Q: The target is a DinB family protein from a Calditrichota bacterium: MNVLIEQAQHVFSDFENISKRLPDAISQLNKGDRFRQVHDILTVLVIVQEEVVELRLNKILRAEHPYLPPIDINSLIEIRRTKNASIQELTDEFLNQRKSFLKLLGNLSPETWERTGFHEVEGHLTFRELVRRMNEKDGALVRKLDDLISQSAAT
The starting minibinder is: MIEEVLGRIERWPREKAEDFVEAYGSVERAAEAIVDALEDRGMPPEERERYKRAIARKLRERLR

Predicted structure:
């Protein structure tokens, strides 16, 4: 349990550091493939915050054994694209929402980490397992983001 | 919204529908769990009872 909190905090810290570099890195990205990839990664991070944290993890804290509907990630990306949010807007949205959630995690009892929801494919899923999966997905996204903007800095 | 949910339930194997209903104790409680999730996703409050009834009916059909 401490390891999962530490992992979530580490990924968030890495993202914070990357976010300080984004304005300069973006100004040097040609508005093309790499800019689109950065925008897509930020969009997915915001979707994870909405679909996993707000609609699953926080729901498990508020309700007994809630039903967890499937997530159609591709449809959600398309919906988000119609909003034309800027990279800065996506970054600020994620930073604010995730920071609040990470403060909450530090105050949860061990019993709370074993609370469950029901997924129609996976069956019973614990709060703990959902956080582990969130850390894994977030970590991969943040590493890819860092790679993209580090390549930009080299040119 | 409701059409997508009913379509998924219709495609469930019977065993999955049985496991789902057992997890909540009854068809009515299982339907309640689903509409609670739909409420979080913008279901109009006036549609709650109609949606719950449709879901319960579909679950009963799937269990036959």
């Amino acid at each position: 349990m401490n390891v999962l909190i530490e992992q979530a905090q580490h990924v968030f810290s890495d993202f914070e550091n990357i976010s300080k570099r984004l304005p300069d890195a973006i100004s040097q990205l040609n508005k093309g493939d790499r800019f689109r990839q950065v925008h897509d990664i930020l969009t997915v991070l915001v979707i994870v915050q909405e679909e996993v944290v707000e609609l699953r993890l926080n729901k498990i804290l508020r309700a007994e054994h809630p039903y967890l509907p499937p997530i159609d990630i591709n449809s959600l990306i398309e919906i988000r694209r119609t909003k034309n949010a800027s990279i800065q807007e996506l970054t600020d949205e994620f930073l604010n929402q995730r920071k609040s959630f990470l403060k909450l995690l530090g105050n949860l009892s061990p019993e709370t980490w074993e609370r469950t929801g029901f997924h129609e494919v996976e069956g019973h899923l614990t709060f703990r397992e959902l956080v582990r999966r969130m850390n894994e997905k977030d970590g991969a996204l943040v590493r890819k983001l860092d790679d993209l903007i580090s390549q930009s800095a080299a040119t | 919204m409701i059409e997508e949910v009913l379509g998924r339930i219709e495609r469930w194997p019977r065993e999955k529908a049985e496991d789902f209903v057992e997890a909540y104790g009854s068809v009515e409680r299982a339907a309640e769990a689903i509409v609670d999730a739909l409420e979080d996703r913008g279901m109009p409050p006036e549609e709650r009872e109609r949606y719950k009834r449709a879901i319960a009916r579909k679950l009963r059909e799937r269990l036959r």
All structures and binding outcomes here are computed rather than measured.

The binder's Arg8, in helix 1, hydrogen-bonds to the target's Tyr67, rests on Pro70 and forms a salt bridge with Glu120. Statement: R8E would impair recognition of the target. True?

A: True, predicted recognition is severely impaired, and no reliable binding pose emerges. Reversing the charge probably turns attraction to Glu120 into repulsion.

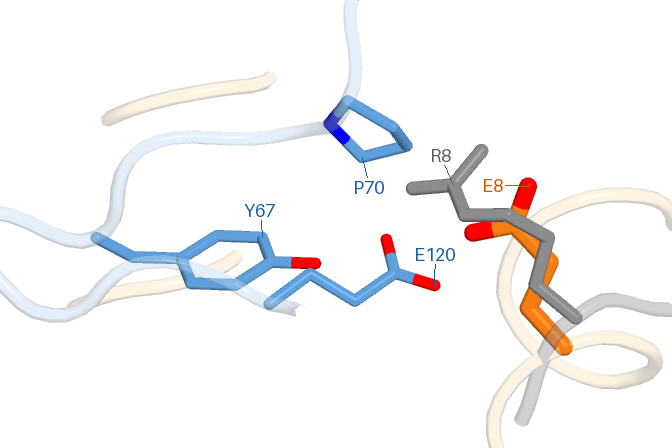
R8E beside the target's Tyr67, Pro70 and Glu120, with the old side chain gray, the new one orange and target residues blue. Here and below, any dashes link polar atoms that lie close in one sampled model; the text goes by what most predictions agree on, which may be fewer bonds.

Q: Lys16, in binder helix 2, lies against the target's Glu120. If we make K16F, do we lose affinity?

A: Yes, predicted affinity falls sharply, and the binder's placement becomes uncertain. A rigid, uncharged ring is presumably a poor substitute for a flexible, positive side chain beside that acid.

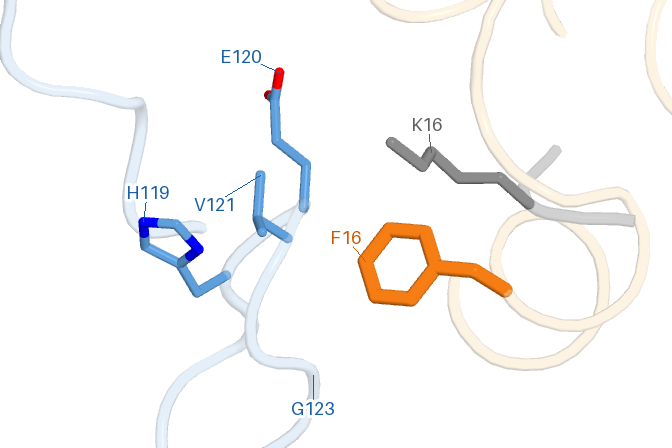
K16F with the target's His119, Glu120, Val121 and Gly123.

Q: Ala23, also in helix 2, touches the target's Phe118. Would A23T be considered an affinity-maturing change?

A: No, predicted affinity stays about flat. Threonine meets the target's His65 and His124 instead. The binder's Arg8, Trp12 and Lys16 engage Glu120 more, while its Tyr24 stops packing on Tyr67. Gains and losses may cancel, and the parent stays.

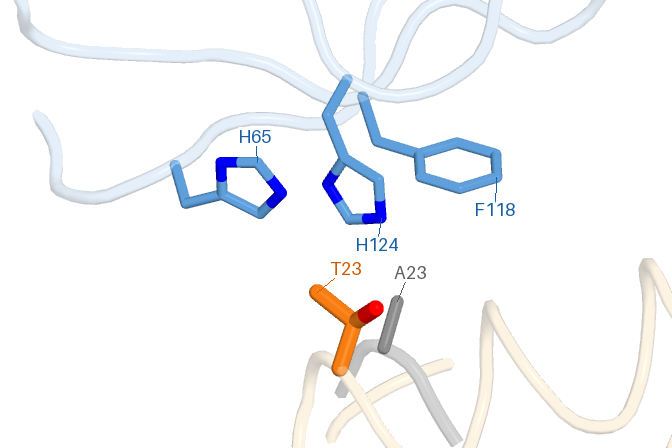
A23T with the target's His65, Phe118 and His124.

Q: Asp36, in binder helix 3, only grazes the target's Lys59. How does D36N look for binding?

A: Poor; modelled binding deteriorates greatly. Asparagine still grazes Lys59, and the binder's Tyr24 loses its packing on Tyr67. Removing a negative charge near the lysine may matter, but the contacts hardly explain so large a drop.

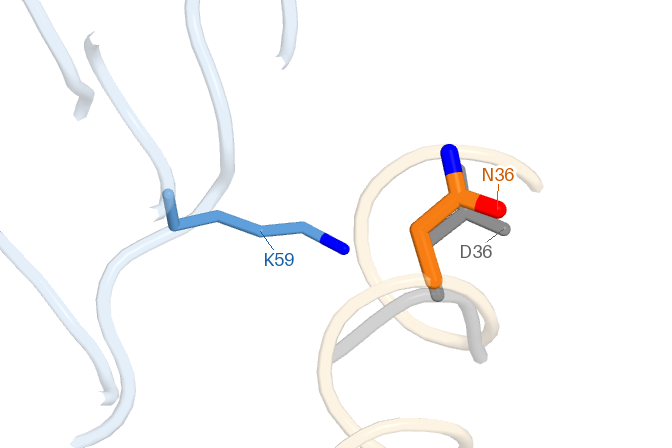
D36N with the target's Lys59.

Q: Arg41, in helix 3, lies across the target's Leu55 and Pro69. Statement: R41T would impair recognition. True?

A: True, predicted recognition suffers badly, with no dependable pose. Threonine is probably too short to span those residues, and it lacks arginine's charged tip.

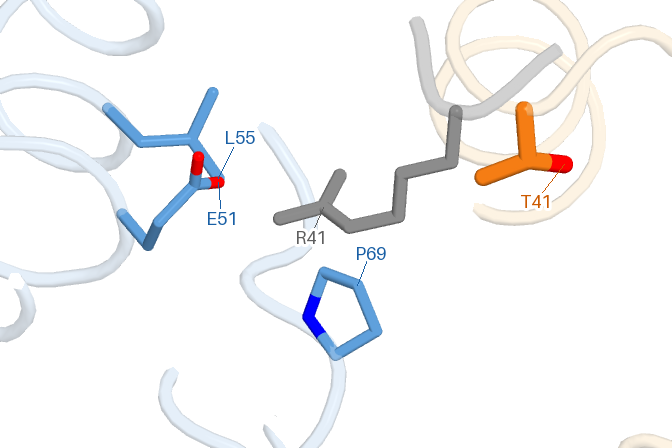
R41T with the target's Glu51, Leu55 and Pro69.

Q: Phe20, in helix 2, packs against the target's Tyr67 and Phe118. If we make F20A, do we lose affinity?

A: Yes, computed affinity falls. Alanine keeps Phe118 but misses Tyr67, and the binder's Arg41 leaves Leu55. The large ring likely fills space between the two target aromatics that a methyl group cannot.

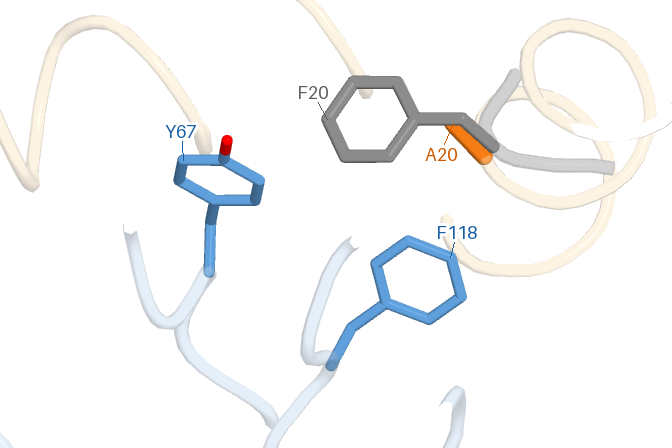
F20A with the target's Tyr67 and Phe118.

Q: Ala37, in helix 3, sits against the target's Pro69. Would A37Y count as affinity-maturing?

A: No, it erodes predicted affinity. Tyrosine touches both Tyr67 and Pro69, and the binder's Trp12 gains a hydrogen bond to Glu120. However, its Tyr24 loses packing on Tyr67 and its Arg41 loses Pro69, suggesting that the ring crowds out useful neighbors.

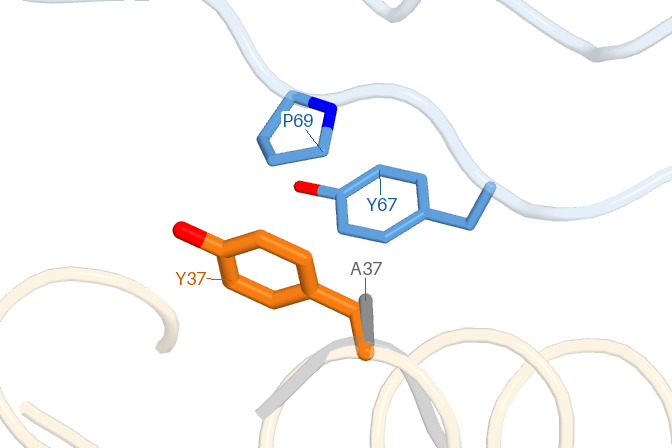
A37Y with the target's Tyr67 and Pro69.

Q: Ala33, one helical turn earlier, just brushes the target's Tyr67. How does A33Y look for binding?

A: Poor; predicted binding is far weaker, and the complex has no convincing arrangement. There may be no room for a bulky ring against the target loop carrying Tyr67.

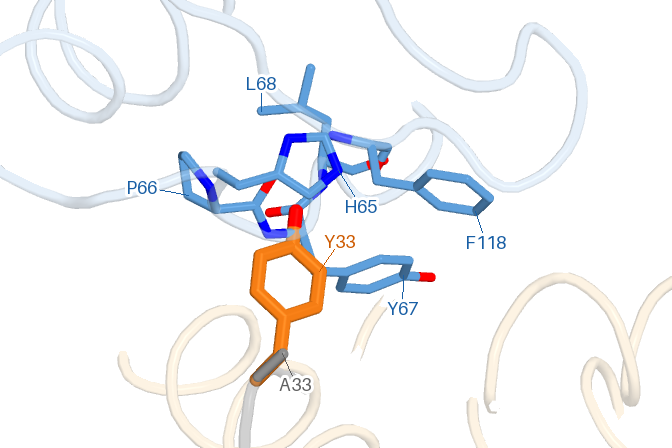
A33Y laid onto the parent's pose, with the target's His65, Pro66, Tyr67, Leu68 and Phe118.

Q: Tyr24, in helix 2, hydrogen-bonds to the backbone of the target's His65 and Tyr67, and packs against both and Phe118. Statement: Y24I would impair recognition. True?

A: Not true; predicted recognition stays roughly steady. Isoleucine keeps only the packing on His65, and the interface rearranges. The binder's Trp12 picks up Tyr67 and Phe118, and its Lys16 reaches Val121, while Phe20 leaves Tyr67, Ala23 leaves Phe118 and Asp40 loses packing on Lys59. The new contacts may compensate, but the parent is retained.

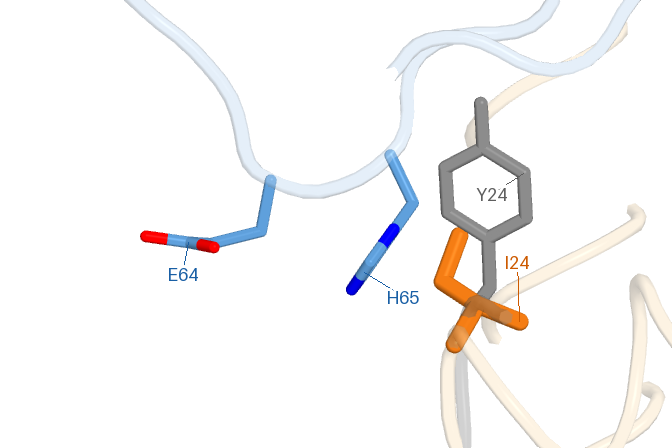
Y24I with the target's Glu64 and His65, the old binder laid onto the new pose.

Q: Asp40, in helix 3, lies against the target's Lys59 and forms a salt bridge with it. If we make D40R, do we lose affinity?

A: Yes, predicted affinity drops steeply, leaving no trustworthy pose. The mutation removes the lysine's negative partner and probably adds repulsion.

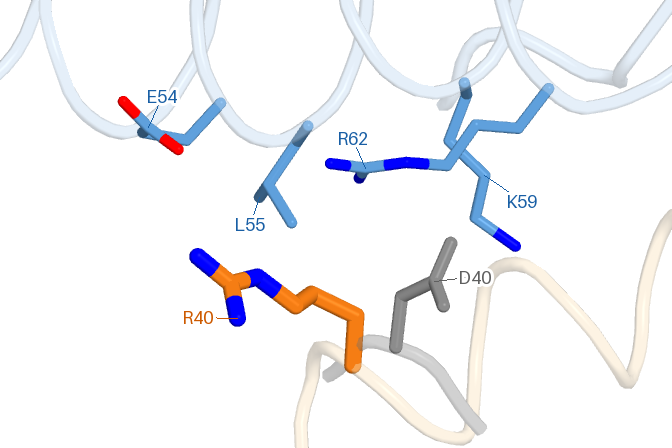
D40R with the target's Glu54, Leu55, Lys59 and Arg62.

Q: Asp19, in helix 2, makes only glancing contact with the target's Phe118. Would D19E be considered affinity-maturing?

A: Yes, it matures predicted affinity. Glutamate packs against Phe118, probably because its extra methylene adds reach without changing the charge. It also generally suits helices better than aspartate. This variant becomes the parent.

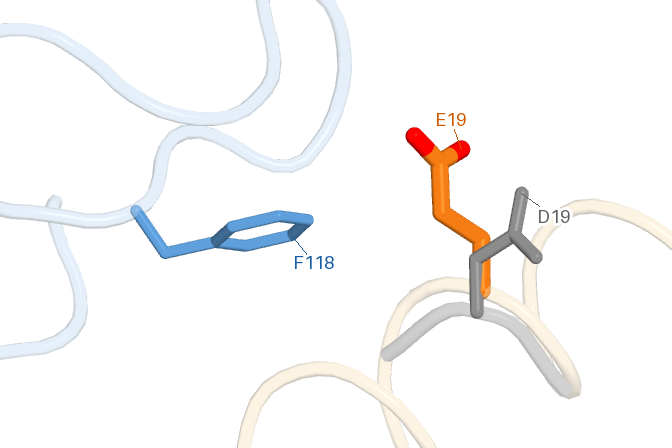
D19E with the target's Phe118.

Q: In this parent, Arg8 still engages the target's Tyr67, Pro70 and Glu120. How does R8A look for binding?

A: Poor; computed binding deteriorates drastically, with no credible pose. Alanine adds no negative charge, so repulsion is not needed to explain the losses here. Both replacements suggest that arginine's own interactions matter.

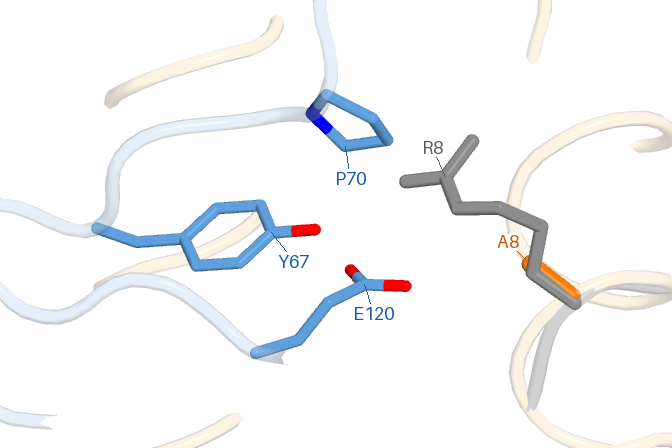
R8A laid onto the parent's pose, with the target's Tyr67, Pro70 and Glu120.

Q: Arg41 now shows a salt bridge to the target's Glu51, besides touching Leu55 and Pro69. Statement: R41K would impair recognition. True?

A: True, predicted recognition is heavily impaired. Lysine only skims Pro69 and Pro70, missing Glu51 and Leu55. Positive charge alone seems insufficient without arginine's reach and broad, flat guanidinium group.

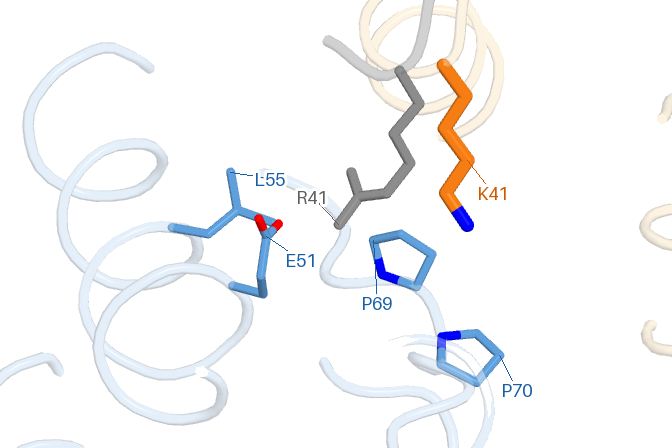
R41K with the target's Glu51, Leu55, Pro69 and Pro70.

Q: Ala23 still rests on the target's Phe118. If we make A23P, do we lose affinity?

A: Yes, modelled affinity plunges. Proline touches His65 instead, and the binder's Tyr24 loses its hydrogen bond to Tyr67 and its packing on Tyr67 and Phe118. Threonine is tolerated here and Tyr24 is replaceable, so the likelier cause is proline distorting helix 2.

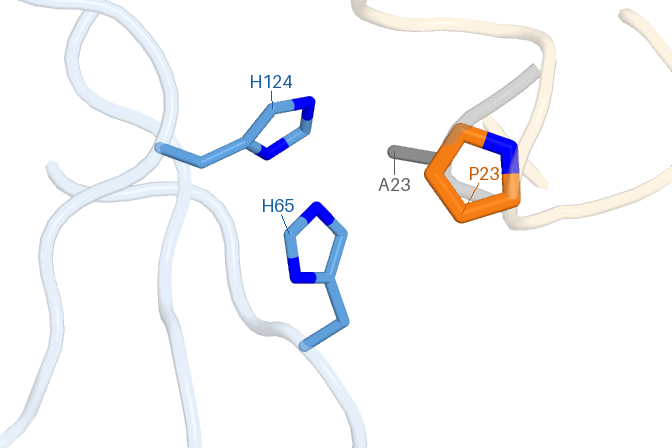
A23P with the target's His65 and His124, the old binder laid onto the new pose.

Q: Take Arg41 again, with its contacts to the target's Glu51, Leu55 and Pro69. Would R41V be affinity-maturing?

A: No, it erodes predicted affinity severely. Valine makes no lasting target contact, and the binder's Tyr24 stops packing on Tyr67. Like threonine, it appears too short.

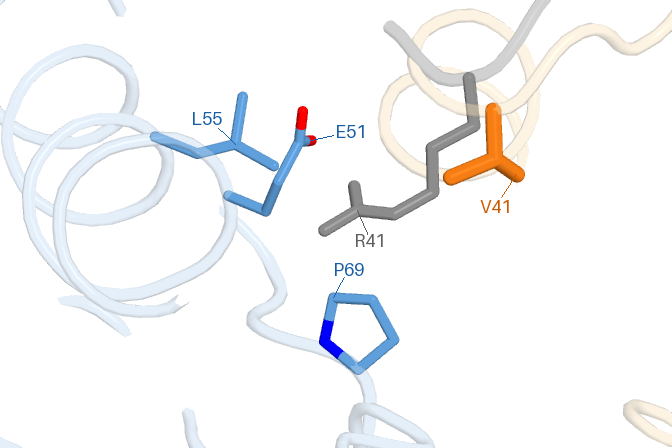
R41V with the target's Glu51, Leu55 and Pro69.

Q: Asp40 remains paired with the target's Lys59. How does D40Q look for binding?

A: Poor; predicted binding is much weaker. Glutamine touches Leu55 and Lys59 but cannot form the salt bridge, and the binder's Arg41 loses Leu55. Together with D40R, this points to a need for negative charge.

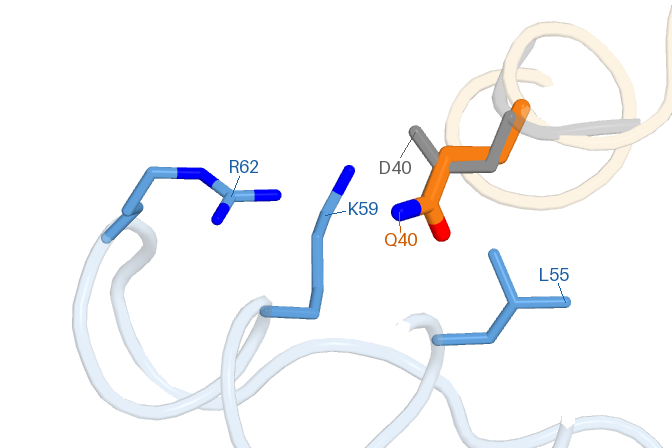
D40Q with the target's Leu55, Lys59 and Arg62.

Q: The parent's Arg41 combines packing on the target's Leu55 and Pro69 with the bridge to Glu51. Statement: R41F would impair recognition. True?

A: True, predicted recognition is greatly impaired. Phenylalanine preserves the packing on both residues but loses the salt bridge. Taken together, the replacements suggest that this position needs reach and a charged tip at once.

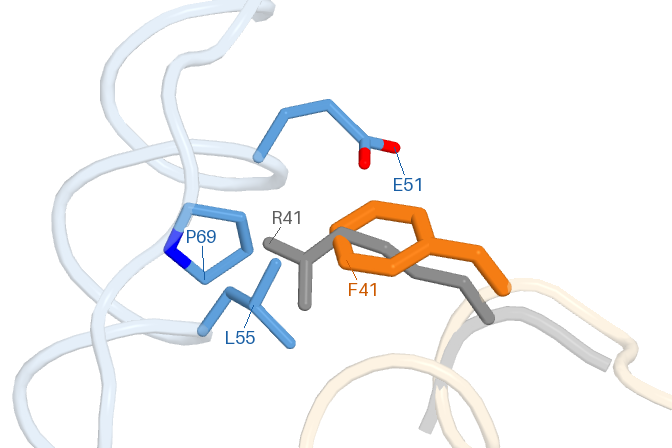
R41F with the target's Glu51, Leu55 and Pro69.

Q: Met43, in the binder loop after helix 3, has no persistent contact with the target. If we make M43A, do we lose affinity?

A: No, we gain predicted affinity, and this variant becomes the parent. Alanine has no persistent target contact either, so the contacts do not explain the gain. An indirect effect on the binder's shape is possible.

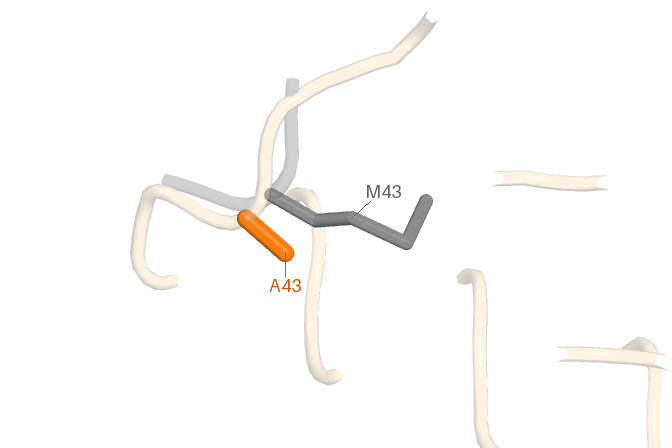
M43A, with no target residue close enough to be drawn.

Q: Which design is best overall?

A: D19E+M43A, which is predicted to bind better than the start and has a confidently modelled interface: MIEEVLGRIERWPREKAEEFVEAYGSVERAAEAIVDALEDRGAPPEERERYKRAIARKLRERLR

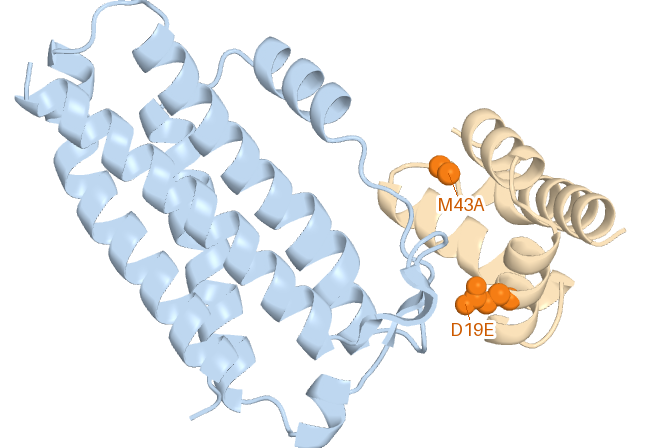
The final complex, target pale blue and binder pale orange, with side chains that differ from the start as orange spheres.

Q: What does this target want from a binder?

A: The predictions favor well-matched charges around an aromatic patch. Near the target's Glu120, they favor binder Arg8, which also holds Tyr67 and Pro70, and Lys16. Near Lys59, they favor the acids Asp40 and, for less clear reasons, Asp36. Arg41, lying over Leu55 and Pro69, beats every replacement tried, although its bridge to Glu51 appears in only some models and is absent from the final one.

Against the target's Tyr67 and Phe118, they favor a ring at binder position 20, with glutamate at 19 extending the contact to Phe118. Alanine is preferred to tyrosine at 33 and 37, and to methionine at 43. Threonine at 23 and isoleucine at 24 are tolerated without gain. The things to avoid are neutralizing or reversing the key charges, swapping Arg41 even for lysine, crowding the target's Tyr67 loop and putting proline in helix 2.